# Nanobody design against a DUF7718 domain-containing protein

The surface covered here is an exposed strand, R5 to W11, with T12 just beyond it, R17 on a neighbouring strand, and a helical patch of K87, H88, W90 and Y91. Its middle is greasy (L7, L8, P9, V10, W11), while R5, R17 and K87 put positive charge around the edges. The target is a DUF7718 domain-containing protein from a bacterial candidate phylum, and the sequence used may be only one of its domains.

Target sequence: MAEKRYLLPVWTDTRIRHYHRTEGRRIVEFSLQLEVEVQGAWREVIRYDTAHDFAHIDRFTLPGKRRKERLELEYAEALTRAERDLKHNWYAYRERFLRGEFP

The binder is a nanobody of 124 residues, numbered sequentially along the chain rather than by an antibody scheme.

Starting binder sequence: QVQLQESGGGLVQTGGSLRLSCKASGRTSNIYTMAWSRQAPGKQREFVASIIWKSGDTYYSGSVKGRFTVSRDNAKETVYLQMNDLKPEDSAVYYCAAMRVLDYDDPSGPSSYWGRGTQVTVSS

Predicted structure:
């Protein structure tokens, strides 16, 4: 069993929280979350994770609404998509979130 | 600890160009992102552009996209901001920032370093 945990700042108020765990060569769980600091508190913007035994995306608005979408992907593929998506799109997601929109 | 020194600011006419530089020194090995921000008098500091240190991926605010280009010279540990088609509303102090990789479990402590800034003034 192995874990990878790191927190990557993409901007002074924006960061990606990365967690995954492997058993052998298999990804058995992961969580990747884009976070934005608002008025001294870090807020969830979008999260890819495996919390309910399948990969899914949670999207959050600044006022606190939540939208969930199931990913029909193997965990390794879902993790790769999550990494690419968050690293390439964080600025757009941040801007929508700060306007009160879904990322 | 990281020290950042901006240069290249100045006075330029509308439609002109400037190139800003930011040299990083000190313990630069943990830098993840380099970025430019700006602040005009009486306004909040705003994001301008950023570049991921290792990949070279770039990101821009909407107000500068298509006019400004951020780039990096790995050998010189320097980030550049090429500013074209400058407008009076681009007048500001431009700051370079560096953001380090953070501890997942304890992200407290300084996560970013800032330069002293360089003034850009765009005349009508």

Every structure and every ranking below is computed; nothing has been measured, so whether any of these designs binds is unknown.

In the starting model, the binder's CDR1 and CDR3 cover the strand. Binder Y32 lies on L8 and P9, T33 hydrogen-bonds to the backbone of P9, and M99 sits among P9, W11 and T12. D105 forms a salt bridge with R5. Framework residues F47 and W114 hold W11, with F47 also reaching W90 and Y91. Each trial changes the incumbent, which is replaced only by a design that ranks higher.

## Trial 1: T33I, L102F, Y104A

T33 in CDR1 hydrogen-bonds to the backbone of P9. In CDR3, L102 covers L7 and P9, while Y104 lies against R5, Y6 and R17, with its own backbone hydrogen-bonded to R17. The triple mutant ranks lower, so the start remains the incumbent. I33 only grazes P9 and V10, F102 keeps to L7, and A104 touches R5, Y6 and L7. Isoleucine cannot replace threonine's hydrogen bond, which may be part of the loss.

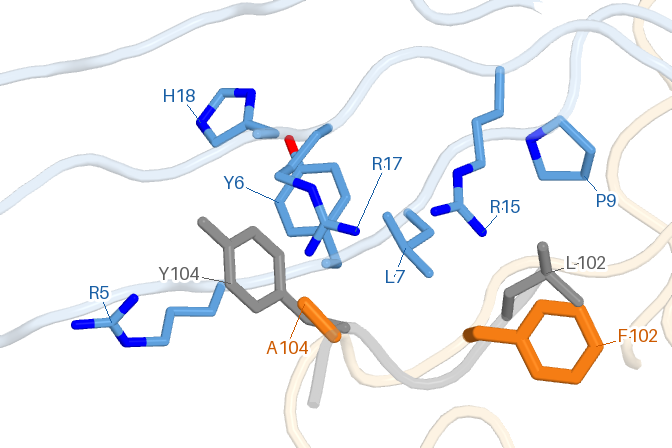
Y104A and L102F near target residues R5, Y6, L7, P9 and R17, with the old side chains gray, the new ones orange and the target blue. Here and below, any dashes link polar atoms that lie close in one sampled model; the text goes by what most predictions agree on, which may be fewer bonds.

## Trial 2: Y32W, D103Y, Y104I

Y32 covers L8 and P9, D103 has only slight contact with L7, and Y104 spans R5, Y6 and R17. With all three mutations, the design is expected to be a weaker binder, and the incumbent stays. The model gives no reliable placement for the new side chains, so contacts cannot explain the result.

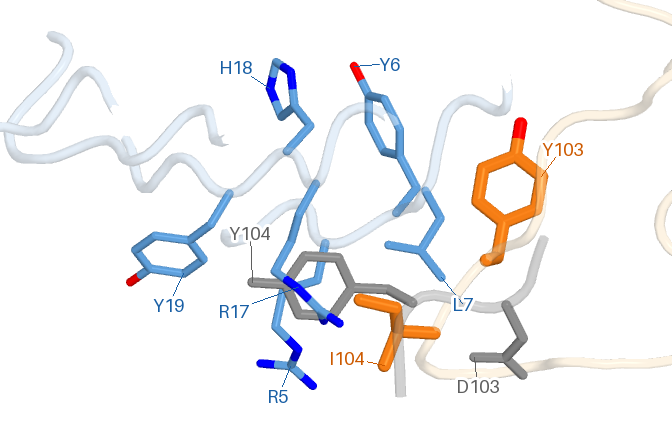
Y104I and D103Y near target residues R5, Y6, L7, R17, H18 and Y19.

## Trial 3: D57E, Y59F, L102F

In CDR2, D57 makes no steady contact and Y59 rests on K87 and H88; in CDR3, L102 covers L7 and P9. The prediction puts this variant level with the incumbent, which is kept. E57 gains a hydrogen bond to H88, and F59 holds the same two residues without tyrosine's hydroxyl, but F102 has little left beyond a light touch on L7. The gain at 57 and the loss at 102 may roughly cancel.

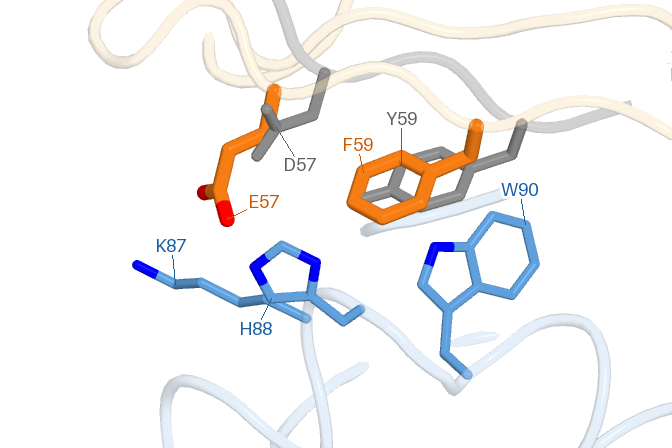
Y59F and D57E near target residues K87, H88 and W90.

## Trial 4: D57N, M99F

D57 has no steady target contact, whereas M99 sits against P9, W11 and T12. This pair comes out ahead in the prediction and becomes the incumbent. F99 touches the same three residues, and V101 now reaches Y6, although Y32 loses P9 and T33 loses its hydrogen bond. An aromatic ring may suit the proline and tryptophan here, but D57N could share the credit.

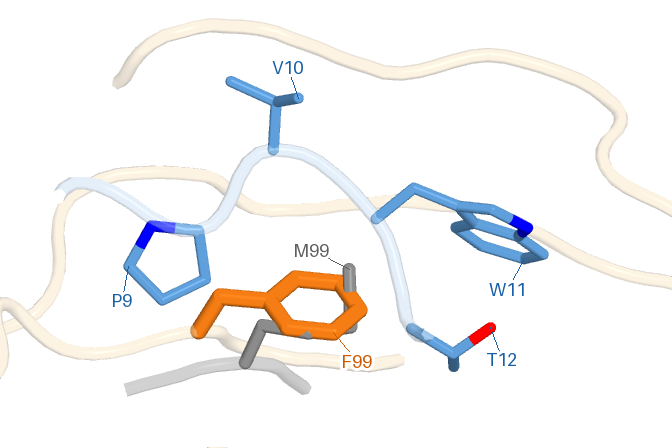
M99F near target residues P9, V10, W11 and T12.

## Trial 5: F99I, L102V, Y104R

F99 lies on P9, W11 and T12. L102 covers L7 and P9 and joins L7 backbone to backbone. Y104 now reaches R5, Y6, R17, H18 and Y19, and its backbone still bonds to R17. The variant shows a large predicted loss, leaving the incumbent unchanged. No reliable pose emerges, so the contacts offer no explanation, though an arginine placed near R5 and R17 would be expected to meet like charge.

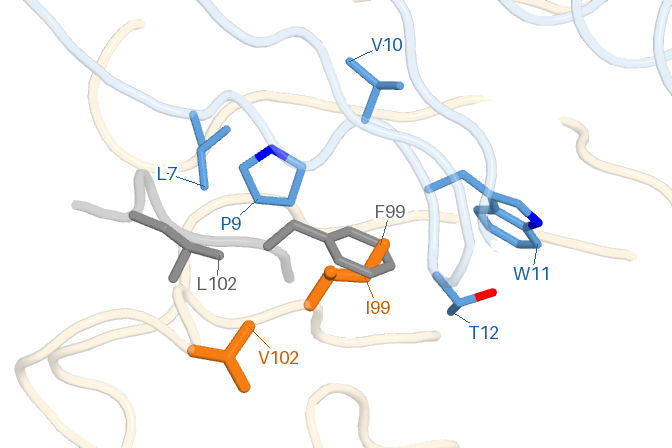
F99I and L102V near target residues L7, P9, V10, W11 and T12.

## Trial 6: L102I, D103N, Y104W

L102 covers L7 and P9 and pairs with L7 through the backbone, D103 only brushes L7, and Y104 spans the patch from R5 to Y19. The combination ranks lower, and the incumbent holds. I102 reproduces the leucine's contacts, while N103 has none that last. W104 keeps R5, R17 and Y19 but loses Y6, H18 and the backbone bond to R17. Tryptophan's extra bulk may fit poorly at 104.

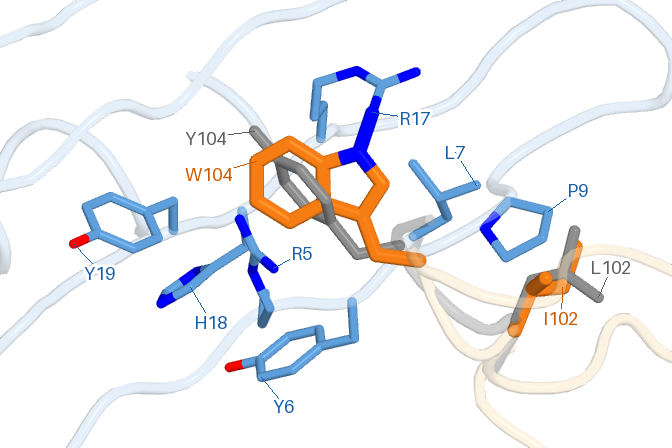
Y104W and L102I near target residues R5, Y6, L7, P9, R17, H18 and Y19.

## Trial 7: T33I, N57T, F99L

In the incumbent, T33 makes only light contact with P9 and V10, N57 has no steady partner, and F99 covers P9, W11 and T12. The modelled interaction gets weaker with these mutations, so none is carried forward. I33 and T57 change little in contact terms. L99 keeps P9 and W11 but drops T12, and V101 loses Y6. The smaller, non-aromatic leucine may fill this site less well, though the trial does not isolate it.

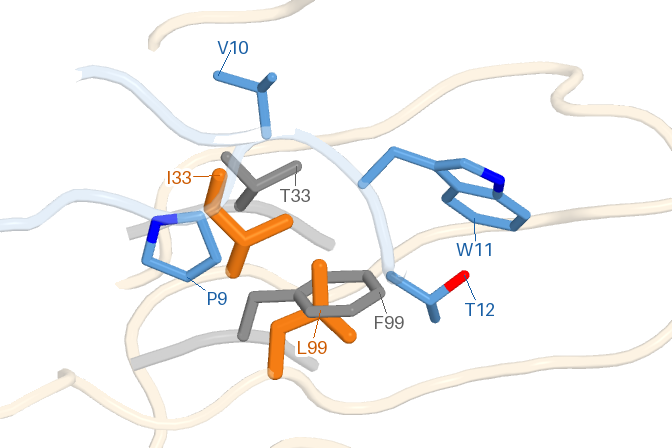
F99L and T33I near target residues P9, V10, W11 and T12.

## Trial 8: V101P, L102I, Y104N

V101 rests on Y6 and L8, L102 on L7 and P9, and Y104 on the stretch from R5 to Y19. This design falls far behind in the prediction, and the incumbent stays. P101 keeps only L8, I102 retains the backbone link to L7 but not the side-chain packing, and N104 has just a faint contact with R5. D105 also loses its salt bridge with R5, a plausible contributor to the drop.

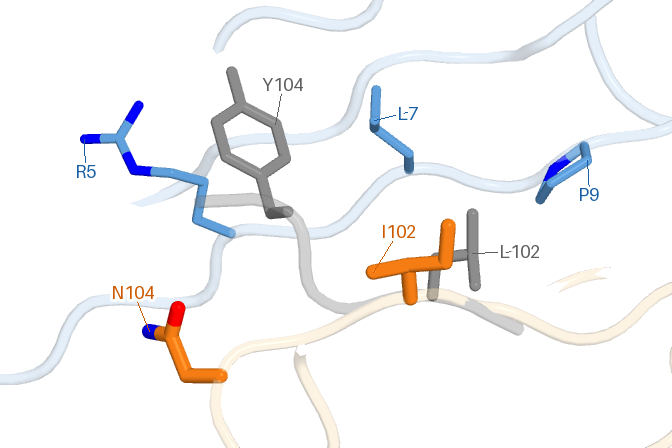
Y104N and L102I near target residues R5, L7 and P9, with the old binder laid onto the new pose.

## Trial 9: I52L, V101T, D105W

I52 in CDR2 has no steady contact, V101 covers Y6 and L8, and D105 holds R5 in a salt bridge. The predicted loss is large, and the incumbent is retained. The new side chains have no trustworthy placement, so there are no contacts to compare. Tryptophan carries no charge to pair with R5, which may matter.

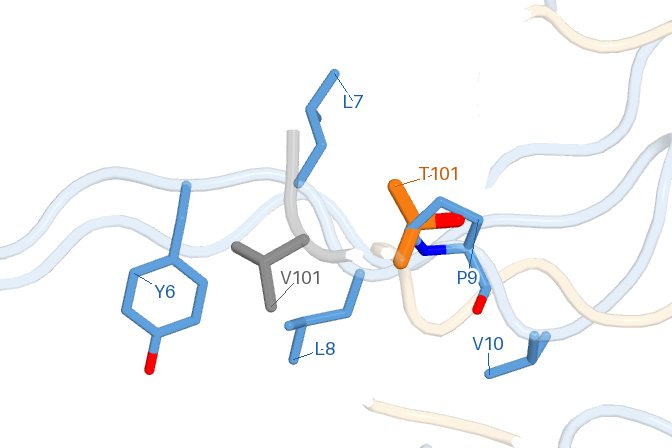
V101T near target residues Y6, L7, L8, P9 and V10, with the variant laid onto the earlier design's pose.

## Trial 10: Y32S, Y104E

Y32 rests on L8, while Y104 lies across R5, Y6, R17, H18 and Y19. The double mutant is expected to be a weaker binder than the incumbent, which stays. S32 still meets L8 and adds a hydrogen bond to the backbone of P9. E104 forms a salt bridge with R17, as its charge allows, but D105 gives up its own with R5. That exchange may bring no net benefit.

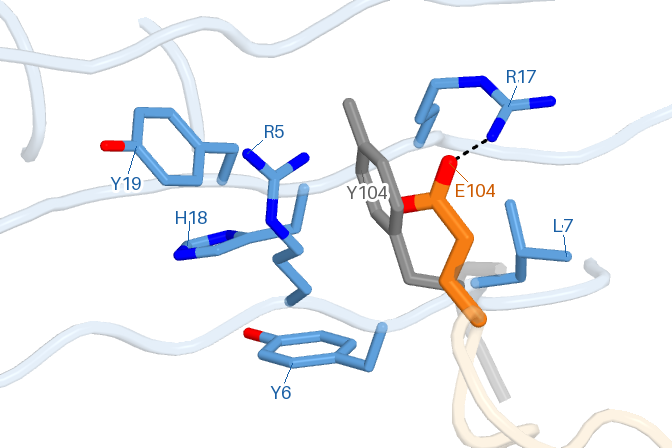
Y104E near target residues R5, Y6, L7, R17, H18 and Y19.

## Trial 11: Y32R, N57Y, Y104N

Y32 contacts L8, N57 touches nothing steadily, and Y104 spans R5 to Y19. The variant comes out behind, with no change of incumbent. R32 keeps L8 and Y57 gains H88, but N104 retains only R5. D105 again loses its salt bridge and P107 lets go of L7. Losing the charge pair with R5 may outweigh the new contact on the helix.

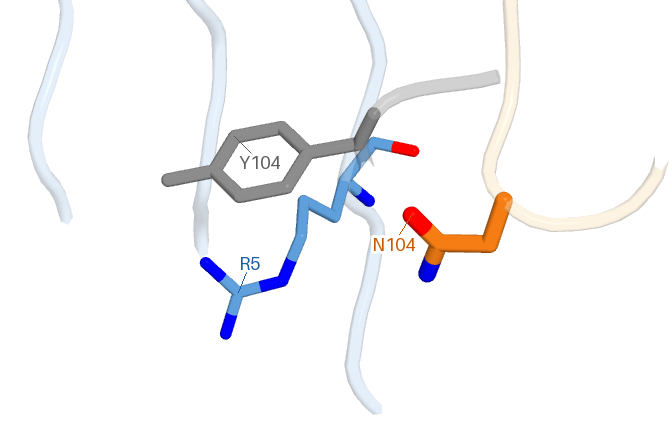
Y104N near target residue R5, with the old binder laid onto the new pose.

## Trial 12: S50R, V101T, L102I

S50 in CDR2 sits at the edge of W90, V101 covers Y6 and L8, and L102 holds L7 and P9. These mutations give a predicted loss, and the incumbent stands. The binder moves to a different pose: R50 pairs with target E29 but lies near R21, T101 hydrogen-bonds to S31 and D49, and I102 settles among residues including Y19 and F30. With the original site abandoned, side-by-side contacts say little about each mutation.

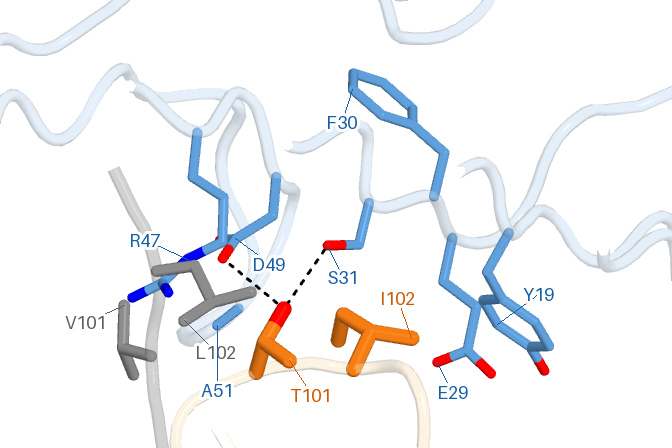
L102I and V101T near target residues Y19, E29, F30, S31, R47, D49 and A51, with the old binder laid onto the new pose.

## Trial 13: N57D, F99L, P110V

N57 and P110 lack steady contacts, while F99 covers P9, W11 and T12. The result is a tie in the prediction, so the incumbent is kept. L99 again loses T12, and V101 and L102 lose Y6 and P9 respectively. In return, Y32 regains P9, T33 regains its hydrogen bond and Y59 reaches W90. These gains and losses may balance.

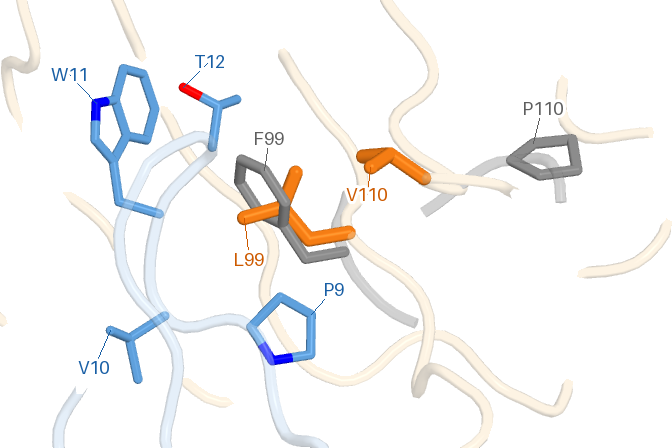
F99L and P110V near target residues P9, V10, W11 and T12.

## Trial 14: R100E, L102G, Y104A

R100 just reaches P9, L102 covers L7 and P9 while bonding to L7 through the backbone, and Y104 spans R5 to Y19. Together the three mutations bring a predicted gain, and this design is the new incumbent. G102 keeps the backbone link, A104 still meets R5 and Y6, and T33 recovers its bond to P9. Swapping positive for negative charge at 100 may suit a surface rich in arginine, but the three effects cannot be separated.

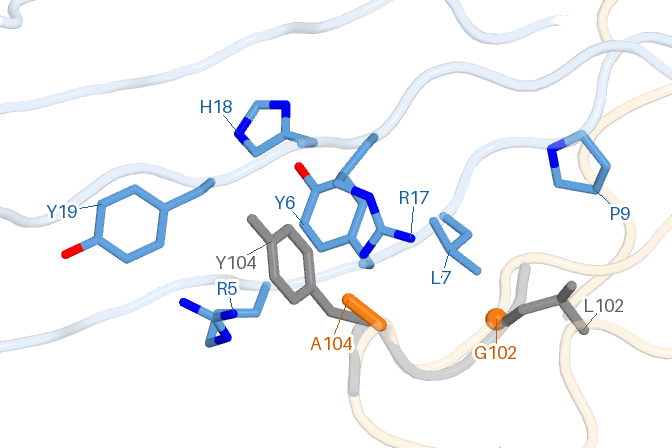
Y104A and L102G near target residues R5, Y6, L7, P9, R17, H18 and Y19.

## Trial 15: S55D, G102V

S55 in CDR2 has no steady contact, and G102 pairs with L7 through the backbone alone. The variant ranks lower, and the incumbent remains. D55 does form a salt bridge with K87, and V102 adds packing on L7, but P110 loses both L7 and P9. The bulkier valine may crowd out that proline.

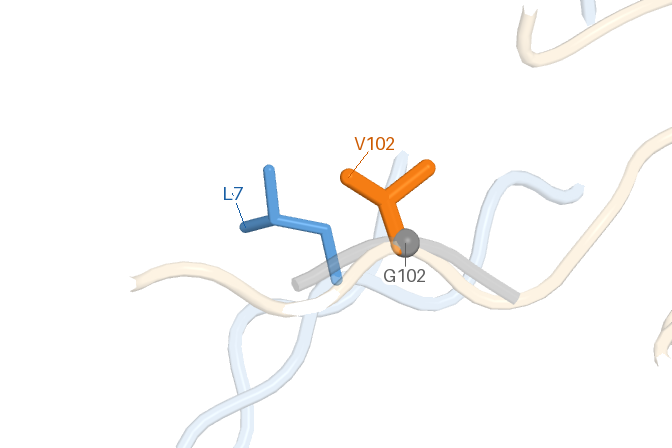
G102V near target residue L7.

## Trial 16: Y32W, V101D

Y32 covers L8 and P9, and V101 covers Y6 and L8. The modelled interaction becomes far weaker, so the incumbent stays. W32 actually gains K87 and a hydrogen bond to the backbone of P9, while D101 loses Y6. A charged side chain in this greasy spot is a likely problem.

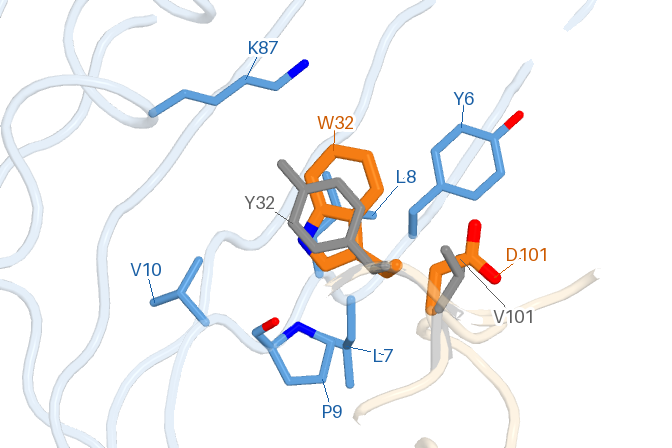
Y32W and V101D near target residues Y6, L7, L8, P9, V10 and K87.

## Trial 17: N57T, G102N, D105E

N57 now hydrogen-bonds to H88, G102 pairs with L7 through the backbone, and D105 bridges to R5. The prediction shows a large loss, and the incumbent is unchanged. T57 rests on H88 without the hydrogen bond, N102 keeps the backbone link, and E105 keeps the salt bridge. So much survives that the contacts do not account for the size of the drop.

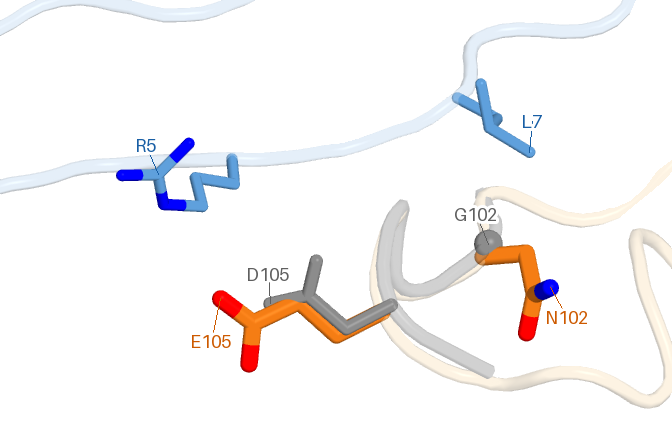
G102N and D105E near target residues R5 and L7.

## The best design

The design from trial 14 ranks highest overall, with a large predicted gain over the start. It carries D57N, M99F, R100E, L102G and Y104A, and its modelled interface is moderately confident.

Final binder sequence: QVQLQESGGGLVQTGGSLRLSCKASGRTSNIYTMAWSRQAPGKQREFVASIIWKSGNTYYSGSVKGRFTVSRDNAKETVYLQMNDLKPEDSAVYYCAAFEVGDADDPSGPSSYWGRGTQVTVSS

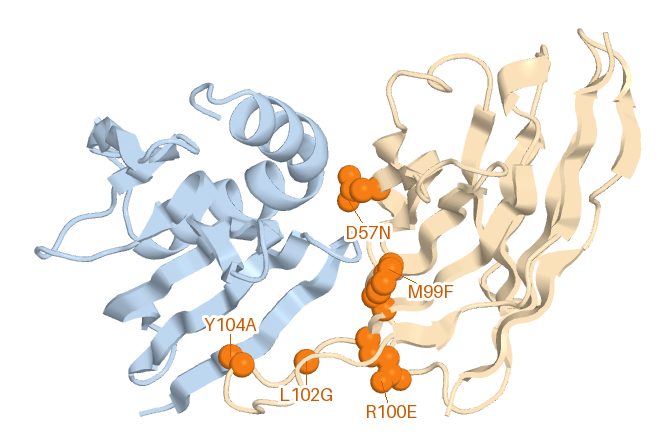
The whole final complex, with the target pale blue, the binder pale orange and the side chains that differ from the start shown as orange spheres.

## What this target wants from a binder

The predictions favor a greasy centre over L7 to W11, with a negative charge facing R5. Position 99 needs a sizeable hydrophobic side chain. Phenylalanine is in the best design, but leucine once tied with it in mixed company, so the need for a ring is unproven. F47 and W114 hold W11 throughout and were never varied.

Valine suits 101, between Y6 and L8; designs with proline, threonine or aspartate there all rank lower, always alongside other mutations. At 105, aspartate pairs with R5. Glutamate can form the same bridge, yet its design fares badly, so charge alone is no guarantee.

At 102, the backbone link to L7 seems to matter more than a large side chain, since glycine serves in the best design. Position 104 is the most dependent on context: alanine appears in both a losing and a winning set, while designs with arginine, tryptophan, glutamate, asparagine or isoleucine all lose ground. Threonine at 33 can bond to the backbone of P9, and tyrosine at 32 covers L8 and P9; no replacement at either ranks higher.

What to avoid, on these predictions, is positive charge near R5 and R17, charge buried against Y6 and L8, and any new contact bought by losing the D105 bridge. Extra contacts on K87 or H88 do not reliably help.